The target is a DUF2835 domain-containing protein from Gammaproteobacteria: MRDYILDLFITPEELLRYYSGEVVTVVARSRSGVTVRFAARHLRKHVTSSGIRGTFRLTTDDQNRFIALDSL

The starting binder is an antibody Fv: VH: EVQLVESGGGLVRPGRSLRLSCTVSGFTFSDYEMSWVRQAPGKGLEWISFIRSKAYGGTKEYAASVKGRFTISRDDSKNIAYLQMNSLKTEDTAVYYCTRGPAIEVDEPGNSAMDVWGQGTTVTVSS VL: DIQMTQSPSSLSASVGDRVTITCRTSQDISIFLAWYQQKPGKAPKLLIFDANILETGVPSRFSGSGSGTVFTLTISSLQPEDFAAYYCQQYKSSPYTFGQGTRLEIK

The two are predicted to dock like this:
């Protein structure tokens, strides 16, 4: 199990690009300085009217498969 | 501090072999794809090979110019990447850099740029 | 293989100028393009990856844009330490080809 702590700030305009299919991946830098790329579909349950703002924990297994994206 | 240090370069005759080593520190080596890039004197950069992390099956790719002659490998327990260069030709003369990618790719095999470079080791293939 | 063509091949400019370097690709590479700076006798240094993401520690006067087949690197106010060779690289598919380079010189 691996965790990445991500501070995300994604505007509603940026989220519309996910819905249009223009952008299918999210690129974020973790607090430990590691850049991660993951599928934008994992943002869906975190969307608000103001977009996405906050601190998240991305969890993967040892083969870099997605397990969870949790709001902290 | 993230560091990559190449070694094993030198002067060799055509047809001979060399093995380059890239010793890494300051990061979890087993998580990262590693690549070799070369630069002939006065020329541009040429990507020559990568080896993916164990998470992606350790798959290897080669440029056509070296395929069948060069072999990339890694020893995650020692934090070393290798480039075995067989049947060397004069056109293999270059500075050889080892490199690391900037991102961890969730689910799919990484498409990585090269965020950390070693200082390079010089290989000269001459009669 | 995906061919990468940079323009111009060389460029002279003065400190304070805005400069733009273009990289054109023979195939759609989505966003998988990087820009590197290389000074004489040194290893290349990553400036920008994924077309427009600035690498940590790179001055904000550097920026990247583009997607698909046309990409640009811009230096908004050229500094003396910026004259160097610049390379684009695609990493959409193997082999991860580089552009031929652009040499940026000070007038």
């Amino acid at each position: 199990m691996r965790d990445y702590i991500l501070d995300l700030f994604i505007t509603p305009e940026e989220l519309l690009r996910y819905y249009s299919g223009e952008v299918v991946t999210v690129v974020a830098r973790s607090r430990s300085g590691v850049t991660v790329r993951f599928a934008a579909r994992h943002l869906r349950k975190h969307v608000t009217s103001s977009g996405i703002r906050g601190t998240f924990r991305l969890t993967t297994d040892d083969q870099n498969r997605f397990i969870a994206l949790d709001s902290l | 501090e993230v560091q990559l240090v190449e070694s094993g370069g030198g002067l060799v005759r055509p047809g001979r072999s060399l093995r380059l080593s890239c010793t890494v520190s300051g990061f979890t080596f087993s998580d990262y794809e590693m690549s070799w890039v070369r630069q002939a004197p006065g020329k541009g950069l040429e990507w020559i090979s990568f080896i993916r992390s164990k998470a992606y099956g350790g798959t290897k790719e080669y440029a056509a110019s070296v395929k069948g002659r060069f072999t990339i490998s890694r020893d995650d327990s020692k934090n070393i990447a290798y480039l075995q260069m067989n049947s060397l030709k004069t056109e293999d003369t270059a500075v050889y850099y080892c490199t690391r990618g900037p991102a961890i790719e969730v689910d799919e095999p990484g498409n990585s740029a090269m965020d950390v470079w070693g200082q390079g080791t010089t290989v000269t293939v001459s009669s | 293989d995906i061919q990468m063509t940079q323009s111009p091949s060389s460029l002279s400019a003065s400190v304070g100028d805005r400069v733009t370097i273009t990289c054109r690709t023979s195939q759609d590479i989505s966003i998988f393009l990087a820009w590197y700076q290389q000074k004489p006798g040194k290893a290349p240094k990553l400036l920008i990856f994924d077309a427009n993401i600035l690498e940590t520690g790179v001055p904000s006067r550097f920026s990247g844009s583009g997607s698909g087949t046309v990409f640009t690197l811009t230096i908004s106010s050229l500094q003396p330490e910026d004259f160097a060779a610049y390379y684009c690289q695609q990493y959409k598919s193997s082999p991860y080809t580089f552009g031929q380079g652009t040499r940026l010189e000070i007038k």

The site centres on a target strand running from V34 to A39, with R37 in its middle. T25 and V27 lie on a nearby strand, and N64, R65 and F66 in a loop. The binder's CDR-H3 pairs with the central strand through backbone hydrogen bonds.

Binder residues are marked HC (heavy chain) or LC (light chain) and numbered sequentially along each chain; unmarked residues are the target's. Each round modifies the template, the best design so far. All structures and outcomes here come from computer prediction, with nothing measured at the bench.

## Round 1

Problem: HC D107 hydrogen-bonds to the backbone of N64 and F66, and LC D50, in CDR-L2, forms a salt bridge with R37. What do HC D107->Y and LC D50->W do?

Solution: They are predicted to destabilize the complex greatly. No reliable pose emerges, so contacts cannot explain the result.

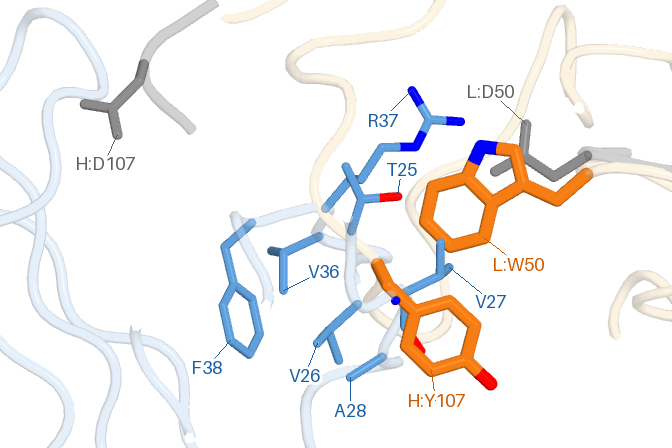
HC D107->Y and LC D50->W are laid onto the earlier pose near V27 and R37, with old side chains gray, new ones orange and target residues blue. In every panel, a dashed line is a polar contact in that particular model; the text counts only contacts that most of the models share.

## Round 2

Problem: HC P102 in CDR-H3 grazes T35, and LC F32 in CDR-L1 grazes R37. What follows from HC P102->N and LC F32->Y?

Solution: This is a far better predicted binder and becomes the template. HC N102 still grazes T35, while LC Y32 brushes T25 and R37. LC I31 gains contact with V23 as LC I53 leaves V27. Such light contacts hardly explain the gain, and neither change can claim it alone.

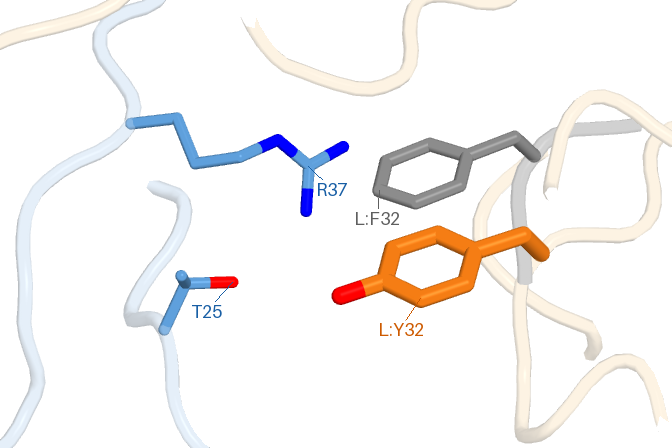
LC F32->Y is shown with T25 and R37.

## Round 3

Problem: HC Y56 in CDR-H2 brushes N64. HC I104 rests on V34 and pairs its backbone with T35 and R37. How do HC Y56->N and HC I104->F fare?

Solution: The variant is a much poorer predicted binder. HC N56 makes no lasting contact, while HC F104 keeps the old contacts and adds Y4, V36 and N64. The ring may be too bulky here, despite touching more.

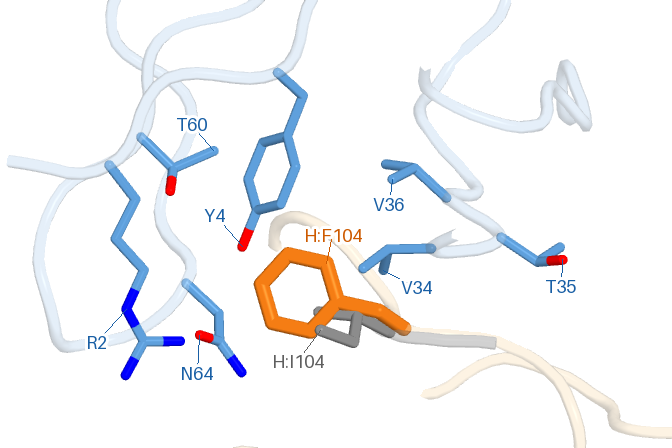
HC I104->F is shown among Y4, V34, V36 and N64.

## Round 4

Problem: HC G110 in CDR-H3 has no lasting contact with the target. What does HC G110->Y do?

Solution: Predicted binding is about the same, so the template stays. The tyrosine lies against T25 and R37, but HC E105 loses its salt bridge to R37, and HC N111 its hydrogen bond there. Gains and losses plausibly cancel.

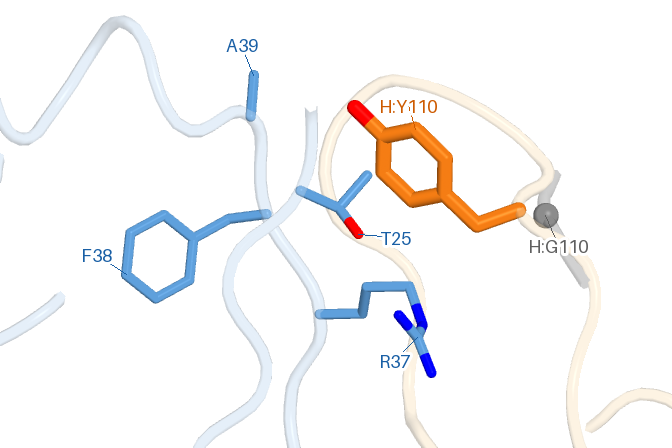
HC G110->Y is shown with T25, R37 and F38.

## Round 5

Problem: HC Y56 still brushes N64, and HC I104 still rests on V34. What about HC Y56->V with HC I104->Y?

Solution: A large destabilization is predicted. HC V56 meets N64. HC Y104 keeps its backbone pairing and hydrogen-bonds to T60 and N64, but leaves V34. A ring may again fit badly, although both rounds testing one also replace HC Y56.

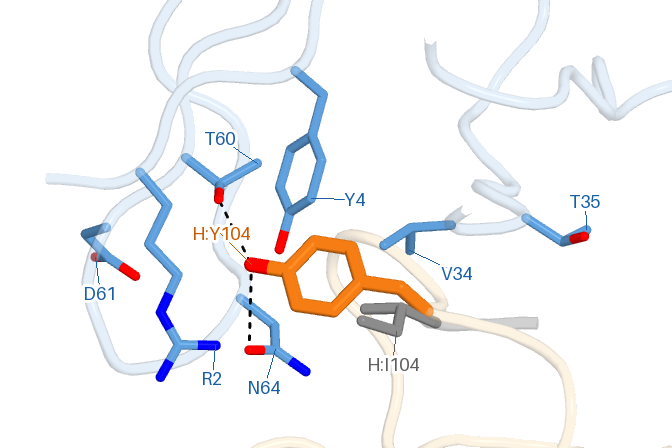
HC I104->Y is shown among Y4, V34, T60 and N64.

## Round 6

Problem: HC N102 grazes T35, and HC A103 sits against it. What comes of HC N102->G and HC A103->T?

Solution: Predicted stability hardly moves, and the template stands. HC G102 still grazes T35, and HC T103 contacts both T35 and R37. This stretch of CDR-H3 seems tolerant of different side chains.

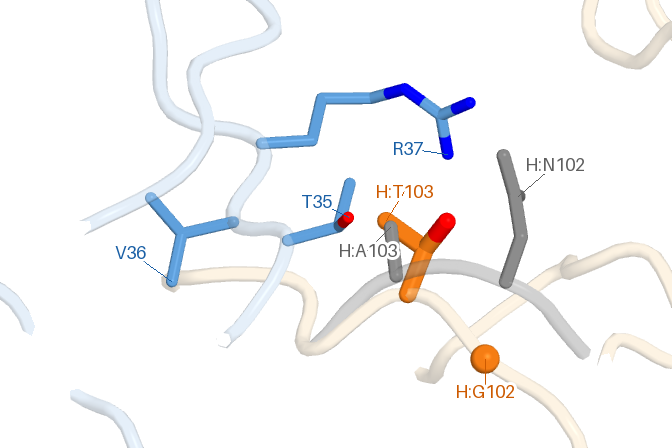
HC A103->T and HC N102->G are shown beside T35, V36 and R37.

## Round 7

Problem: HC D107 bonds to the backbone of N64 and F66, while LC S30 in CDR-L1 skims E22. How does the complex respond to HC D107->P and LC S30->Y?

Solution: The pair is predicted to destabilize it strongly. LC Y30 meets V24, and HC P107 leans on R65 without either hydrogen bond. Proline lacks both a backbone NH and a polar side chain, which may account for the loss.

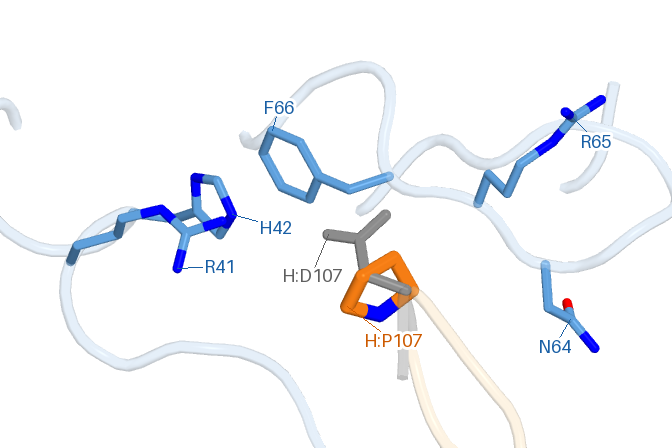
HC D107->P is shown with N64, R65 and F66.

## Round 8

Problem: HC A55 in CDR-H2 lies against N64 in the template. What is the effect of HC A55->P?

Solution: It makes neither a better nor a poorer predicted binder and is not kept. Proline touches Q63 as well as N64, apparently to little effect.

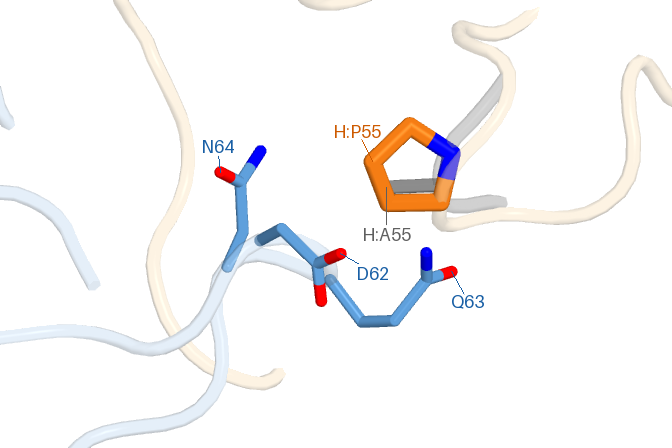
HC A55->P is shown beside D62, Q63 and N64.

## Round 9

Problem: HC N102 skims T35, and LC D50 pairs with the charge of R37. Where do HC N102->Q and LC D50->F lead?

Solution: They give a far poorer predicted binder. HC Q102 still skims T35, while LC F50 lies against V27 and R37 with no salt bridge. Nonpolar contact probably cannot replace the charge pair.

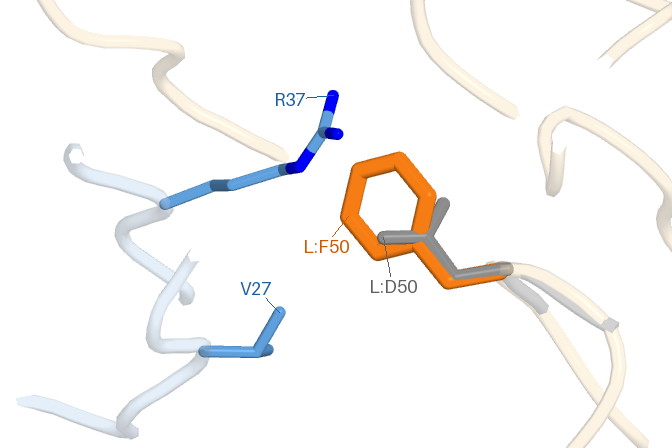
LC D50->F is shown with V27 and R37, the old binder laid onto the new pose.

## Round 10

Problem: HC V106 pairs its backbone with R37 and nestles among R37, F38, T60 and F66. LC D50 bridges to R37. What happens with HC V106->T and LC D50->N?

Solution: The complex is predicted to be much less stable. HC T106 keeps the backbone pairing but leaves F38 and F66, LC N50 only brushes V27, and HC D107 loses its hydrogen bonds. Both changes roughly preserve size, so the likely cause is a hydroxyl in a greasy pocket, the missing charge, or both.

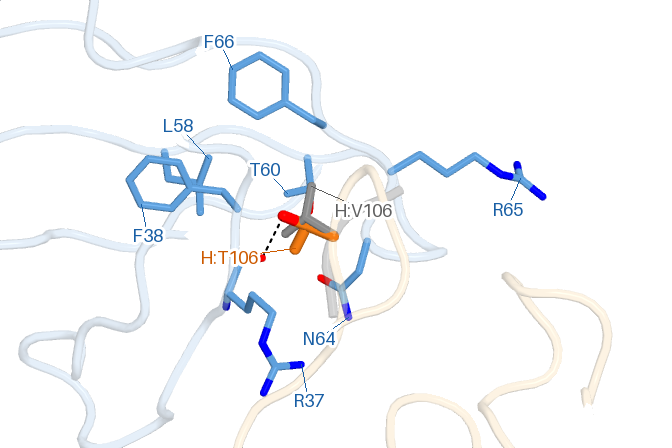
HC V106->T is shown among R37, F38, T60 and F66.

## Round 11

Problem: HC N102 grazes T35, and HC D107 hydrogen-bonds to N64 and F66. What do HC N102->D and HC D107->S bring?

Solution: Predicted binding is far poorer. HC D102 still grazes T35, but HC S107 only brushes N64, and the pose shifts. Serine may be too short to anchor the loop as aspartate does, though the new charge at HC D102 could also contribute.

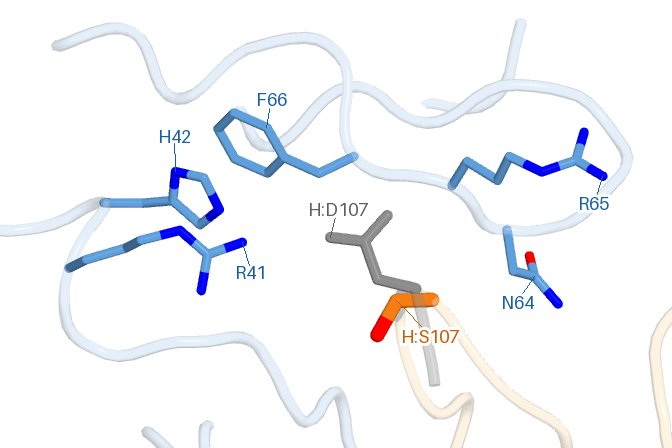
HC D107->S is shown with N64, R65 and F66.

## Round 12

Problem: HC Y56 brushes N64, and HC E105 lies along R37, forming a salt bridge. How do HC Y56->H and HC E105->N fare?

Solution: Together they are predicted to stabilize the complex, and both enter the template. HC H56 makes no lasting contact. HC N105 stays against R37 without the bridge, and HC A103 now reaches R37 too. Perhaps LC D50 is charge partner enough for this arginine, but neither change is tested alone.

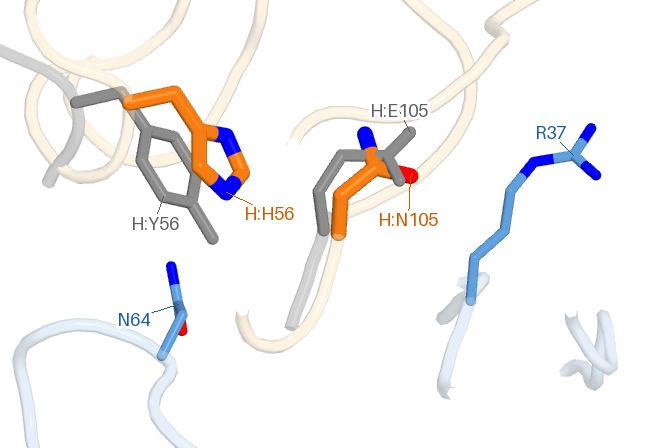
HC E105->N and HC Y56->H are shown with R37 and N64.

## Round 13

Problem: LC D50 retains its salt bridge with R37. What does LC D50->L do by itself?

Solution: It yields a poorer predicted binder. Leucine settles against V27 and the bridge to R37 disappears, although LC E55 gains one with R29. This single change supports the inference that the position needs a negative charge.

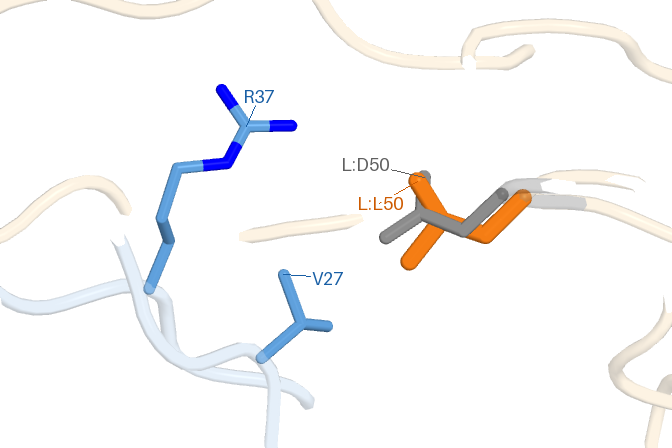
LC D50->L is shown with V27 and R37.

## Round 14

Problem: HC A103 contacts T35 and R37, and HC N105 rests on R37. What results from HC A103->F and HC N105->H?

Solution: Predicted stability is essentially unchanged, and the template stays. HC F103 adds V27, while HC H105 only skims R37 and N64. HC N111 loses its bond to R37 and LC I31 leaves V23, possibly offsetting the added contact.

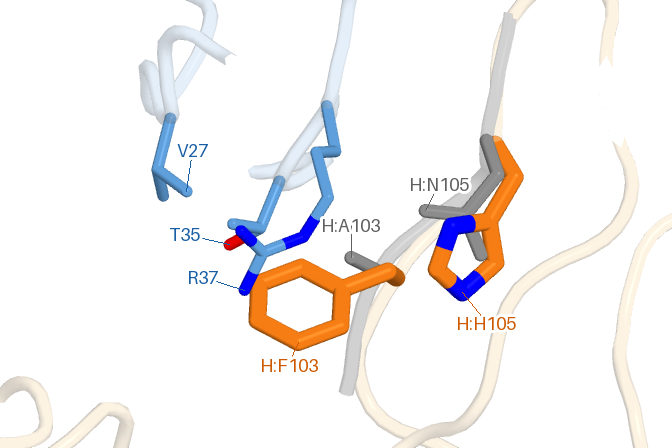
HC A103->F and HC N105->H are shown with V27, T35 and R37.

## Round 15

Problem: HC G110 still has no lasting target contact. What does HC G110->Y do in the present template?

Solution: It is predicted to stabilize the complex and is kept. The ring covers T25, R37 and F38, while HC A103 and HC N111 lose contacts with R37. In round 4 this change costs the HC E105 salt bridge. With HC N105 there is no such bridge to lose, which may explain the different outcome.

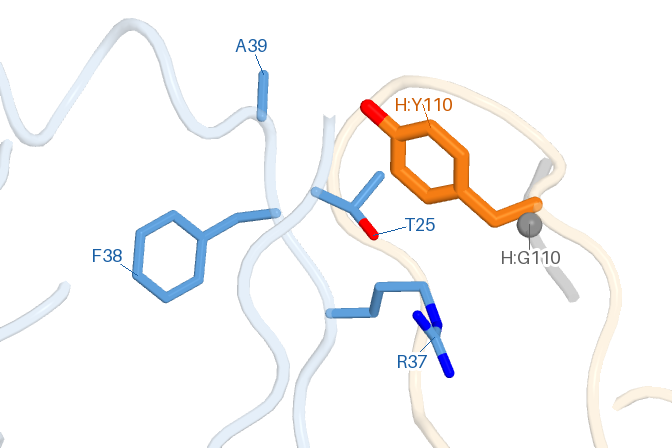
HC G110->Y is shown beside T25, R37, F38 and A39.

## What the target wants

The best design carries HC Y56->H, HC P102->N, HC E105->N, HC G110->Y and LC F32->Y, and is a far better predicted binder than the start: VH: EVQLVESGGGLVRPGRSLRLSCTVSGFTFSDYEMSWVRQAPGKGLEWISFIRSKAHGGTKEYAASVKGRFTISRDDSKNIAYLQMNSLKTEDTAVYYCTRGNAINVDEPYNSAMDVWGQGTTVTVSS VL: DIQMTQSPSSLSASVGDRVTITCRTSQDISIYLAWYQQKPGKAPKLLIFDANILETGVPSRFSGSGSGTVFTLTISSLQPEDFAAYYCQQYKSSPYTFGQGTRLEIK

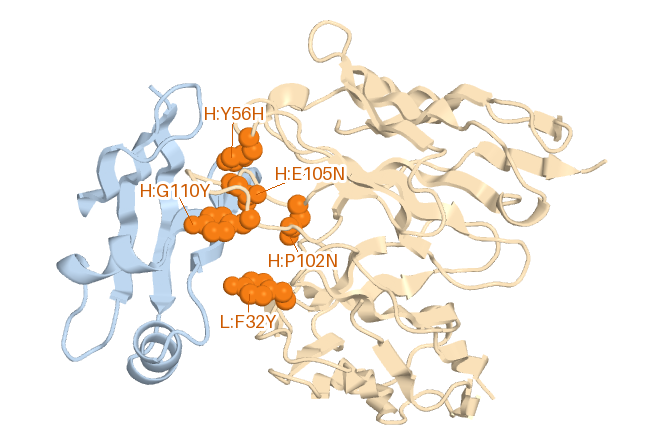
The whole final complex is shown with the target pale blue, the binder pale orange and the changed side chains as orange spheres.

The predictions favor a CDR-H3 that pairs its backbone with T35 and R37 and presents branched, nonpolar side chains: HC I104 against V34, and HC V106 among F38, T60 and F66. They also favor aspartate in two places, HC D107 to hold the backbone of the N64 to F66 loop and LC D50 to meet the charge of R37. HC Y110 adds useful aromatic contact in the template bearing HC N105 and HC H56. HC N102 and LC Y32 help as a pair, while HC positions 55 and 103 tolerate the replacements tried.

The predictions argue against removing either aspartate, putting a ring at HC position 104 or making HC position 106 polar. Among these warnings, only the one for LC D50 has support from a change made alone.